# Antibody substitutions against an Sm domain-containing protein

The target was an Sm domain-containing protein.

Target sequence: MSNRNGIQQRSKSPLAILQNAQNSIILLRLKDGTEYKGLLKEIDAYMNLILEDATEILENTPVAKYNEIFIRGNNLLFIKPDASQVT

Starting antibody Fv, with its heavy chain (HC) and light chain (LC) each numbered sequentially: VH: EVQLVQSGAEVKKPGESLKISCKGSGYGFNLNSWGWVRQMPGKGLEWMGDILLANSETTYSEKFKVQVTISADKSISTAYLQWSSLKASDTAMYYCARGYGSDDYVDDGLLAYWGQGTLVTVSS VL: DIVMTQTPLSLSVTPGQPASISCRSSQSLLNSDGDNYLHWYLQKPGQSPQLLIYYASNRASGVPDRFSGSGSGTDFTLKISRVEAEDVGVYYCSQSLQIPPTFGQGTKVEIK

Every structure and outcome described here came from computation, not from experiment.

## Design 1: HC Gly101 to Leu

The starting antibody was the first reference, meaning the best design so far. It could not be placed reliably on the target, so HC Gly101 in CDR-H3 had no known partners. Introduced into the reference, Leu produced a loss in predicted binding. This complex was also uncertain, leaving no contacts to explain the result.

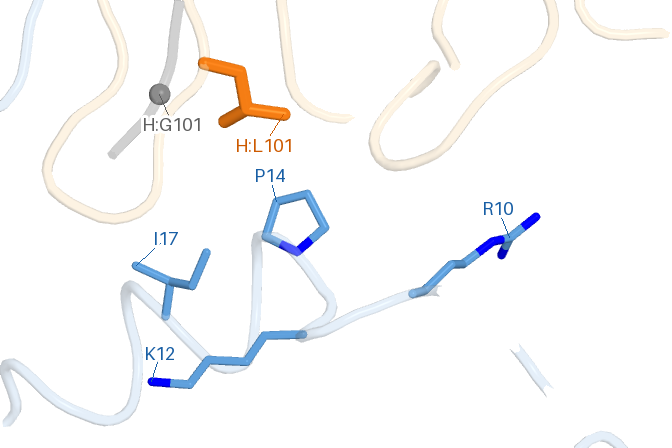
HC Gly101 to Leu, with the old residue in gray, the new one in orange, and target Arg10, Lys12, Pro14 and Ile17 in blue. Throughout, dashed lines are the polar contacts of just the one model drawn; a bond that most other predictions lack is treated as absent in the text.

## Design 2: HC Asp50 to Tyr

HC Asp50 in CDR-H2, whose partners were also unknown, traded its charge for an aromatic ring. Swapped into the reference, Tyr impaired modelled binding. No dependable structure emerged to show why.

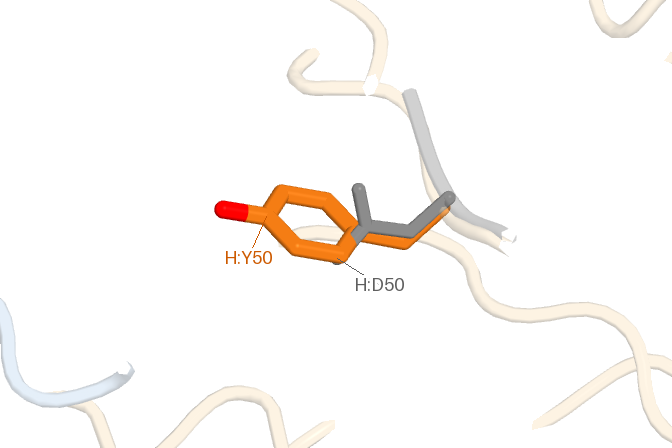
HC Asp50 to Tyr, with the old binder overlaid on the new pose and no target residue close enough to draw.

## Design 3: HC Val106 to Leu, LC Tyr54 to Thr

Neither HC Val106 in CDR-H3 nor LC Tyr54 in the framework had assignable contacts. When Leu and Thr were introduced, predicted binding weakened. The placement remained unclear, and the two effects could not be separated.

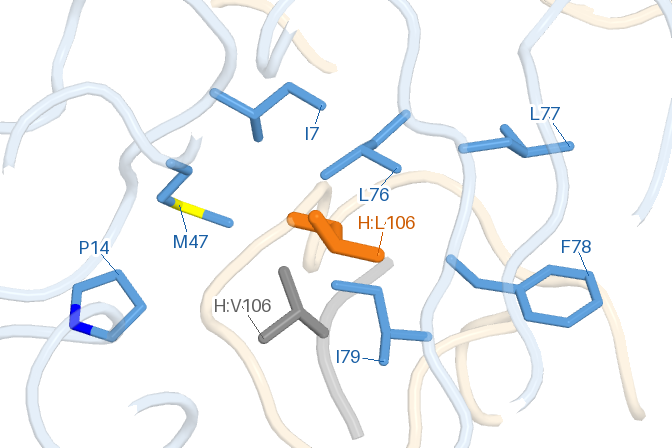
HC Val106 to Leu, shown with target residues including Pro14, Met47, Phe78 and Ile79.

## Design 4: HC Gly28 to Val, LC Leu30 to Val, LC Asp35 to Tyr

This design changed one CDR-H1 residue and two in CDR-L1, all without known partners. Introduced together, the substitutions produced a loss in computed binding, again with no trustworthy complex to interpret. The starting antibody remained the reference.

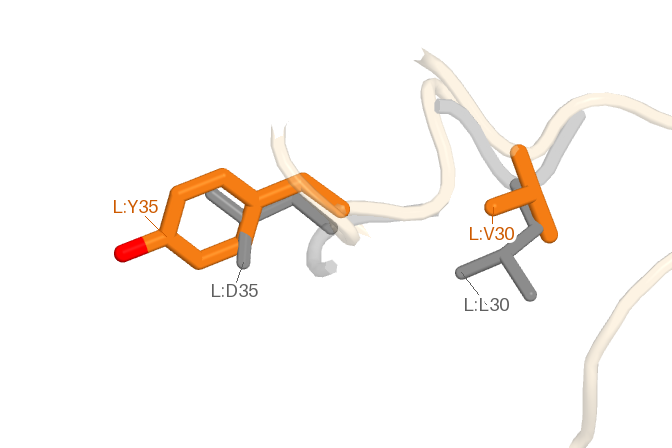
LC Asp35 to Tyr and LC Leu30 to Val, with the old binder overlaid on the new pose and no target residue within drawing range.

## Design 5: HC Leu31 to Ala, HC Asp50 to Tyr, HC Gly101 to Leu

The substitutions from designs 1 and 2 were combined with a smaller side chain in CDR-H1, where HC Leu31 likewise had no defined contacts. Swapped into the reference, the trio greatly boosted predicted binding, and this design became the reference.

The antibody now had a credible position. HC Leu101 lay against target Ser13, Pro14 and Ile17, HC Ala31 grazed target Pro14, and HC Tyr50 rested on target Lys31. Leucine plausibly suited the nonpolar helical patch formed by target Pro14 and Ile17. Since two of these substitutions had been unfavorable alone, the gain could be credited only to the combination.

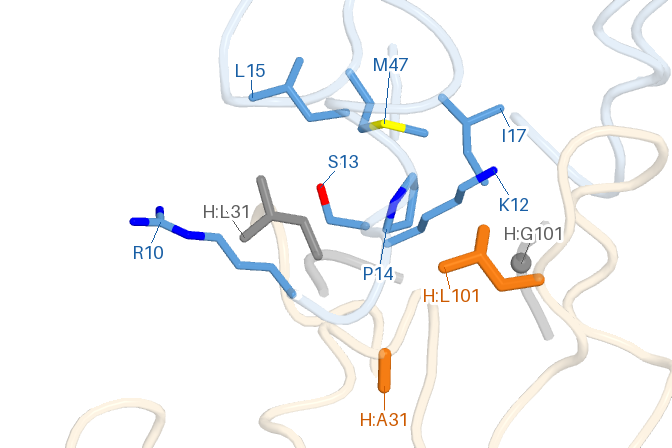
HC Gly101 to Leu and HC Leu31 to Ala, shown with target residues including Ser13, Pro14, Ile17 and Met47.

## Design 6: HC Leu101 to Gly

This reversal removed the side chain covering target Ser13, Pro14 and Ile17. When Gly was restored, modelled binding weakened sharply, and the reference stood.

The complex became uncertain again, probably because glycine offered no hydrophobic surface and loosened the loop. HC Leu101 was therefore needed here, although design 1 suggested that it depended on HC Ala31, HC Tyr50 or both.

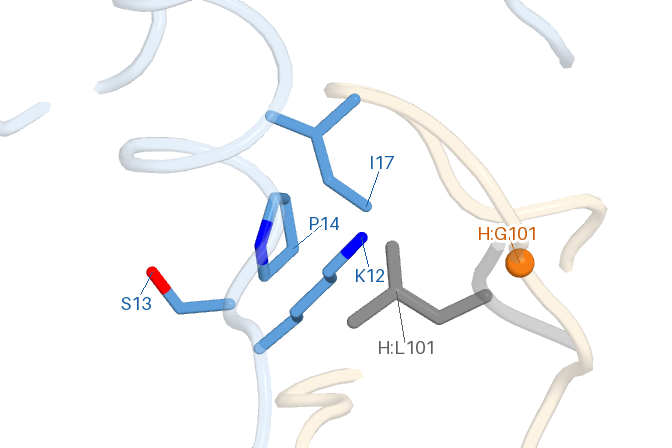
HC Leu101 to Gly, overlaid on the earlier pose with target Lys12, Ser13, Pro14 and Ile17.

## Design 7: HC Asp104 to Lys, HC Asp108 to Pro

In CDR-H3, HC Asp104 skimmed target Ile79, Lys80 and Pro81, while HC Asp108 shared a backbone hydrogen bond with target Leu77. Introduced into the reference, Lys and Pro produced a gain in predicted binding, and both were carried forward.

HC Lys104 kept the same light contacts. HC Pro108 gave up the hydrogen bond but settled against target Leu77 and Phe78. In CDR-H2, HC Ala54 gained contact with target Met47, HC Asn55 hydrogen-bonded to the backbone of target Tyr46, and HC Glu57 formed a salt bridge with target Lys31. A salt bridge between HC Asp103 and target Lys12 was lost. Proline's rigid, nonpolar ring may have suited the hydrophobic target strand, but neither substitution was tested alone.

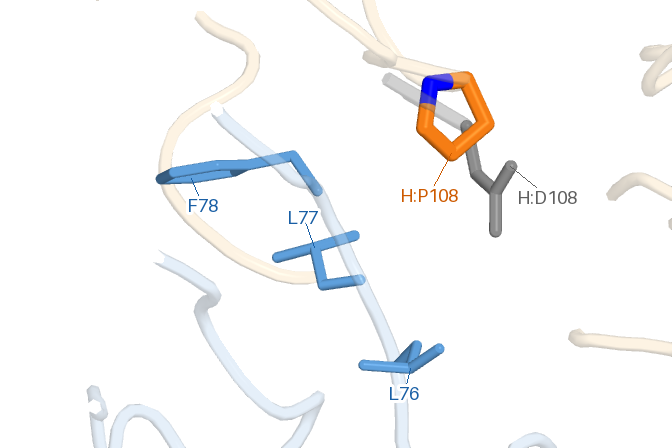
HC Asp108 to Pro, shown with target Leu76, Leu77 and Phe78.

## Design 8: HC Gly109 to Asn

HC Gly109 in CDR-H3 made no consistent contact with the target. Swapped into the reference, Asn boosted computed binding and was kept.

HC Asn109 only brushed target Leu77, while HC Val106 lost its packing against target Pro14 and LC Asp33 its packing against target Leu27. These contacts did not explain the gain, though replacing a flexible glycine might have steadied the loop.

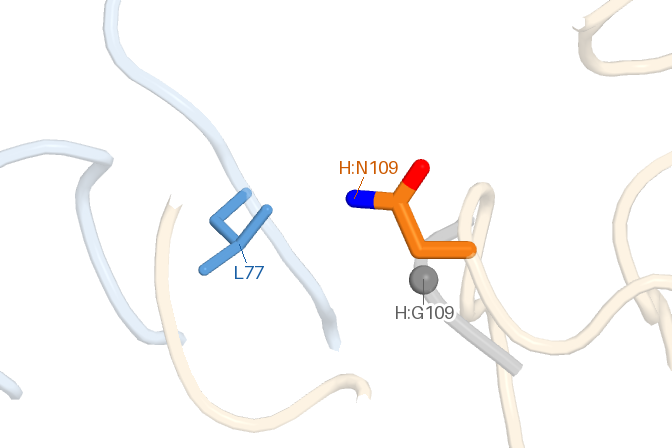
HC Gly109 to Asn, shown with target Leu77.

## Design 9: HC Asp103 to Phe, HC Lys104 to Tyr

Both CDR-H3 residues made glancing contacts, HC Asp103 with target Ile17, Pro81 and Asp82, and HC Lys104 with target Ile79, Lys80 and Pro81. When the aromatic pair was introduced, predicted binding weakened greatly, and the design was dropped.

HC Phe103 leaned on target Ile17, and HC Tyr104 kept the lysine's faint contacts. However, the antibody moved, losing the hydrogen bond from HC Asn55 to target Tyr46 and the salt bridge from HC Glu57 to target Lys31. Accommodating the bulky rings may have cost these distant interactions.

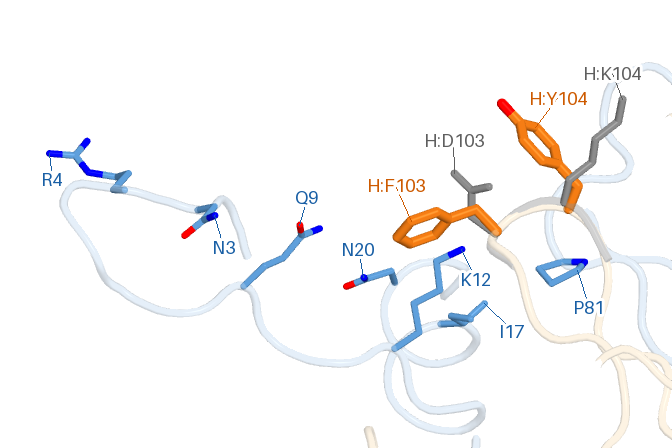
HC Asp103 to Phe and HC Lys104 to Tyr, shown with target residues including Lys12, Ile17, Asn20 and Pro81.

## Design 10: HC Val106 to Phe

HC Val106 sat against target Ile79 and Pro81, with its backbone hydrogen-bonded to that of target Ile79. Introduced into the reference, Phe produced essentially no net change in modelled binding, so Val stayed.

HC Phe106 preserved the hydrogen bond and met target Pro14, Met47 and Ile79. The backbone pairing may have mattered more than the size of the hydrophobic side chain.

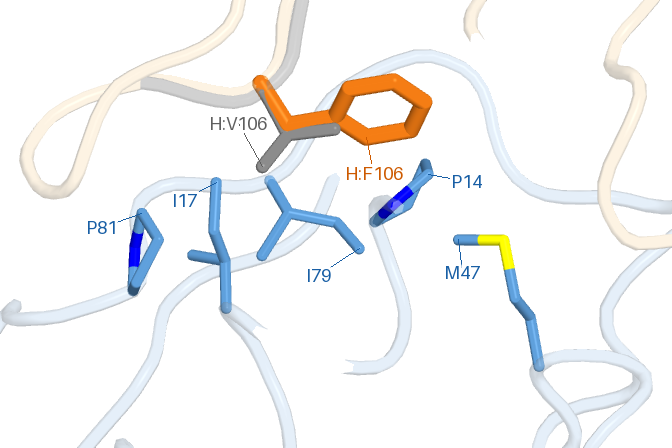
HC Val106 to Phe, shown with target Pro14, Ile17, Met47, Ile79 and Pro81.

## Design 11: HC Val106 to Asp, LC Asn31 to Asp

HC Val106 engaged target Ile79 and Pro81, while LC Asn31 in CDR-L1 hydrogen-bonded to target Arg29 and Glu35. Swapped into the reference, the aspartates severely impaired predicted binding and were discarded.

No reliable complex remained. HC Asp106 would have put a charge on a nonpolar surface, and LC Asp31 might have repelled target Glu35. Either could have caused the loss.

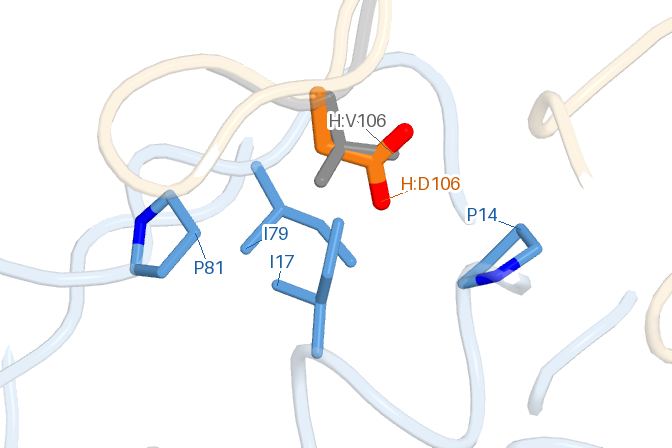
HC Val106 to Asp, overlaid on the earlier pose with target Pro14, Ile17, Ile79 and Pro81.

## Design 12: LC Asn31 to Thr, LC Arg59 to Tyr

LC Asn31 linked target Arg29 and Glu35, whereas LC Arg59 in CDR-L2 had no lasting target partner. When Thr and Tyr were introduced, computed binding weakened, and the reference stood.

LC Thr31 touched target Phe78 but lost the asparagine's hydrogen bonds. LC Tyr59 lay against target Asn3 and Arg4 and made backbone hydrogen bonds with target Asn3 and Gly6. HC Tyr100, HC Tyr113 and LC Ser32 also gained contacts, with target Ile7, Gln9 and Ile57 respectively. Most additions involved the target's possibly flexible N-terminus and may not have repaid the lost polar bonds.

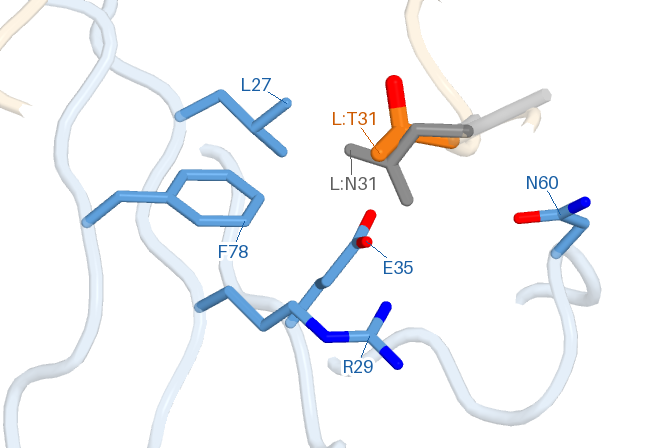
LC Asn31 to Thr, shown with target Leu27, Arg29, Glu35, Asn60 and Phe78.

## Design 13: HC Leu101 to Asp, HC Tyr105 to Asp, LC Asn31 to Asp

HC Leu101 covered target Lys12, Ser13, Pro14 and Ile17, HC Tyr105 in the same loop rested on target Lys80, and LC Asn31 bonded to target Arg29 and Glu35. Introduced into the reference, the aspartates produced a large loss in predicted binding and were not kept.

The antibody could no longer be placed with confidence. Replacing packing surfaces and a hydrogen-bond donor with negative charges was the likely cause, though each substitution's share was unknown.

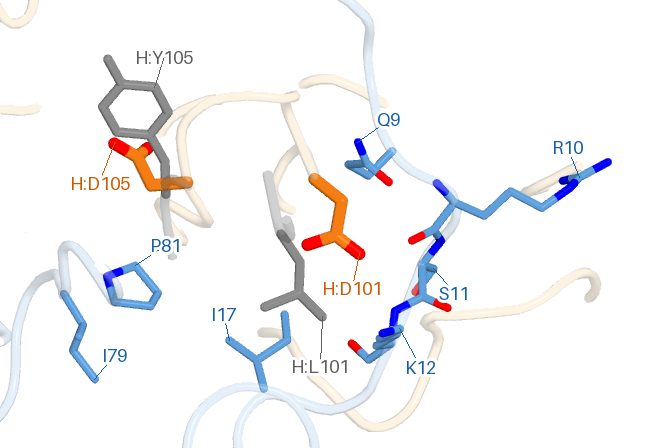
HC Leu101 to Asp and HC Tyr105 to Asp, overlaid on the earlier pose with target residues including Lys12, Ile17, Ile79 and Pro81.

## Design 14: HC Asn32 to Arg, HC Asp103 to Phe, LC Ser32 to Asp

HC Asn32 in CDR-H1 lay against target Pro14, HC Asp103 grazed target Ile17, Pro81 and Asp82, and LC Ser32 in CDR-L1 hydrogen-bonded to target Glu35 and Asn60. Swapped into the reference, the new residues greatly impaired modelled binding and were set aside.

The resulting complex was too uncertain to interpret. HC Arg32 or HC Phe103 may have crowded the target helix, and LC Asp32 may have repelled target Glu35.

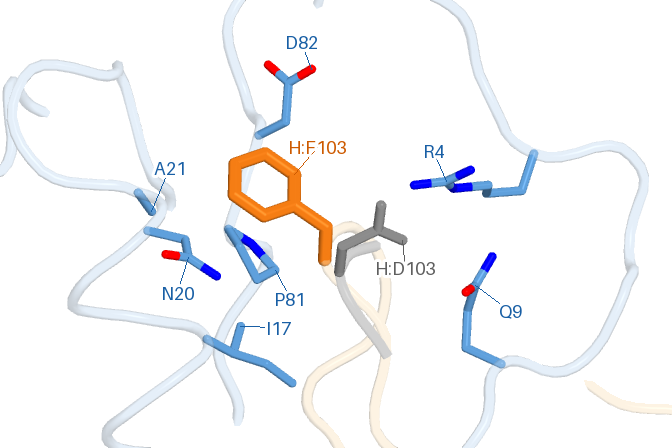
HC Asp103 to Phe, overlaid on the earlier pose with target residues including Ile17, Asn20, Pro81 and Asp82.

## Design 15: HC Leu101 to Ile

This substitution changed the branching of the side chain covering target Lys12, Ser13, Pro14 and Ile17. When Ile was introduced, predicted binding stayed about the same, and Leu was retained.

HC Ile101 kept only the contacts with target Pro14 and Ile17, suggesting that this nonpolar pair mattered most.

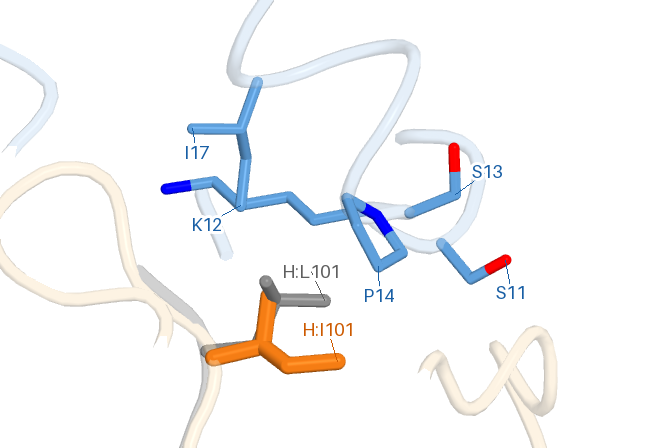
HC Leu101 to Ile, shown with target Ser11, Lys12, Ser13, Pro14 and Ile17.

## The best design and what the predictions favored

Design 8 ranked best, with a confidently modelled interface and far better predicted binding than the start. It carried HC Ala31, Tyr50, Leu101, Lys104, Pro108 and Asn109, with the LC unchanged.

Final sequence: VH: EVQLVQSGAEVKKPGESLKISCKGSGYGFNANSWGWVRQMPGKGLEWMGYILLANSETTYSEKFKVQVTISADKSISTAYLQWSSLKASDTAMYYCARGYLSDKYVDPNLLAYWGQGTLVTVSS VL: DIVMTQTPLSLSVTPGQPASISCRSSQSLLNSDGDNYLHWYLQKPGQSPQLLIYYASNRASGVPDRFSGSGSGTDFTLKISRVEAEDVGVYYCSQSLQIPPTFGQGTKVEIK

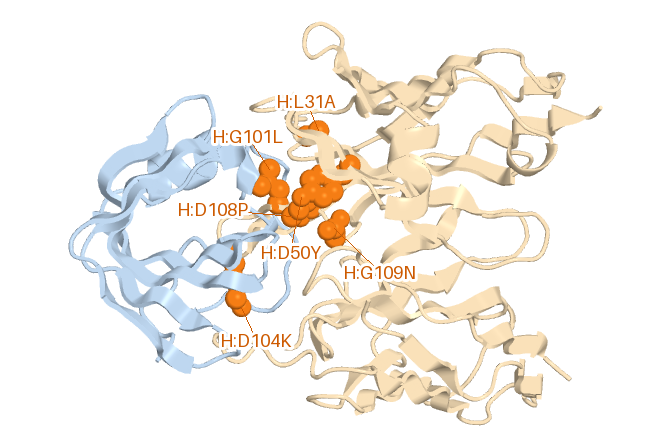
The whole final complex, with the target in pale blue, the binder in pale orange and side chains that differ from the start as orange spheres.

The predictions favored nonpolar CDR-H3 side chains on two target surfaces. Leu or Ile at HC 101 covered target Pro14 and Ile17, in a background containing HC Ala31 and Tyr50. Along the target strand, Val or Phe at HC 106 paired its backbone with target Ile79, and HC Pro108 met target Leu77 and Phe78. Asn was preferred over Gly at HC 109.

Polar contacts surrounded this core. HC Asn55 and Glu57 engaged target Tyr46 and Lys31 respectively, neutral LC Asn31 and Ser32 bonded to target Glu35, and LC Asp33 and Asp35 formed salt bridges with target Lys80.

The predictions disfavored Gly at HC 101 once the interface had formed. On the less direct evidence of combined substitutions, they also argued against Asp at HC 101, 105 or 106, aromatic bulk at HC 103 and 104, Arg at HC 32, and Asp or Thr at LC 31 or Asp at LC 32, where the antibody faced target Glu35.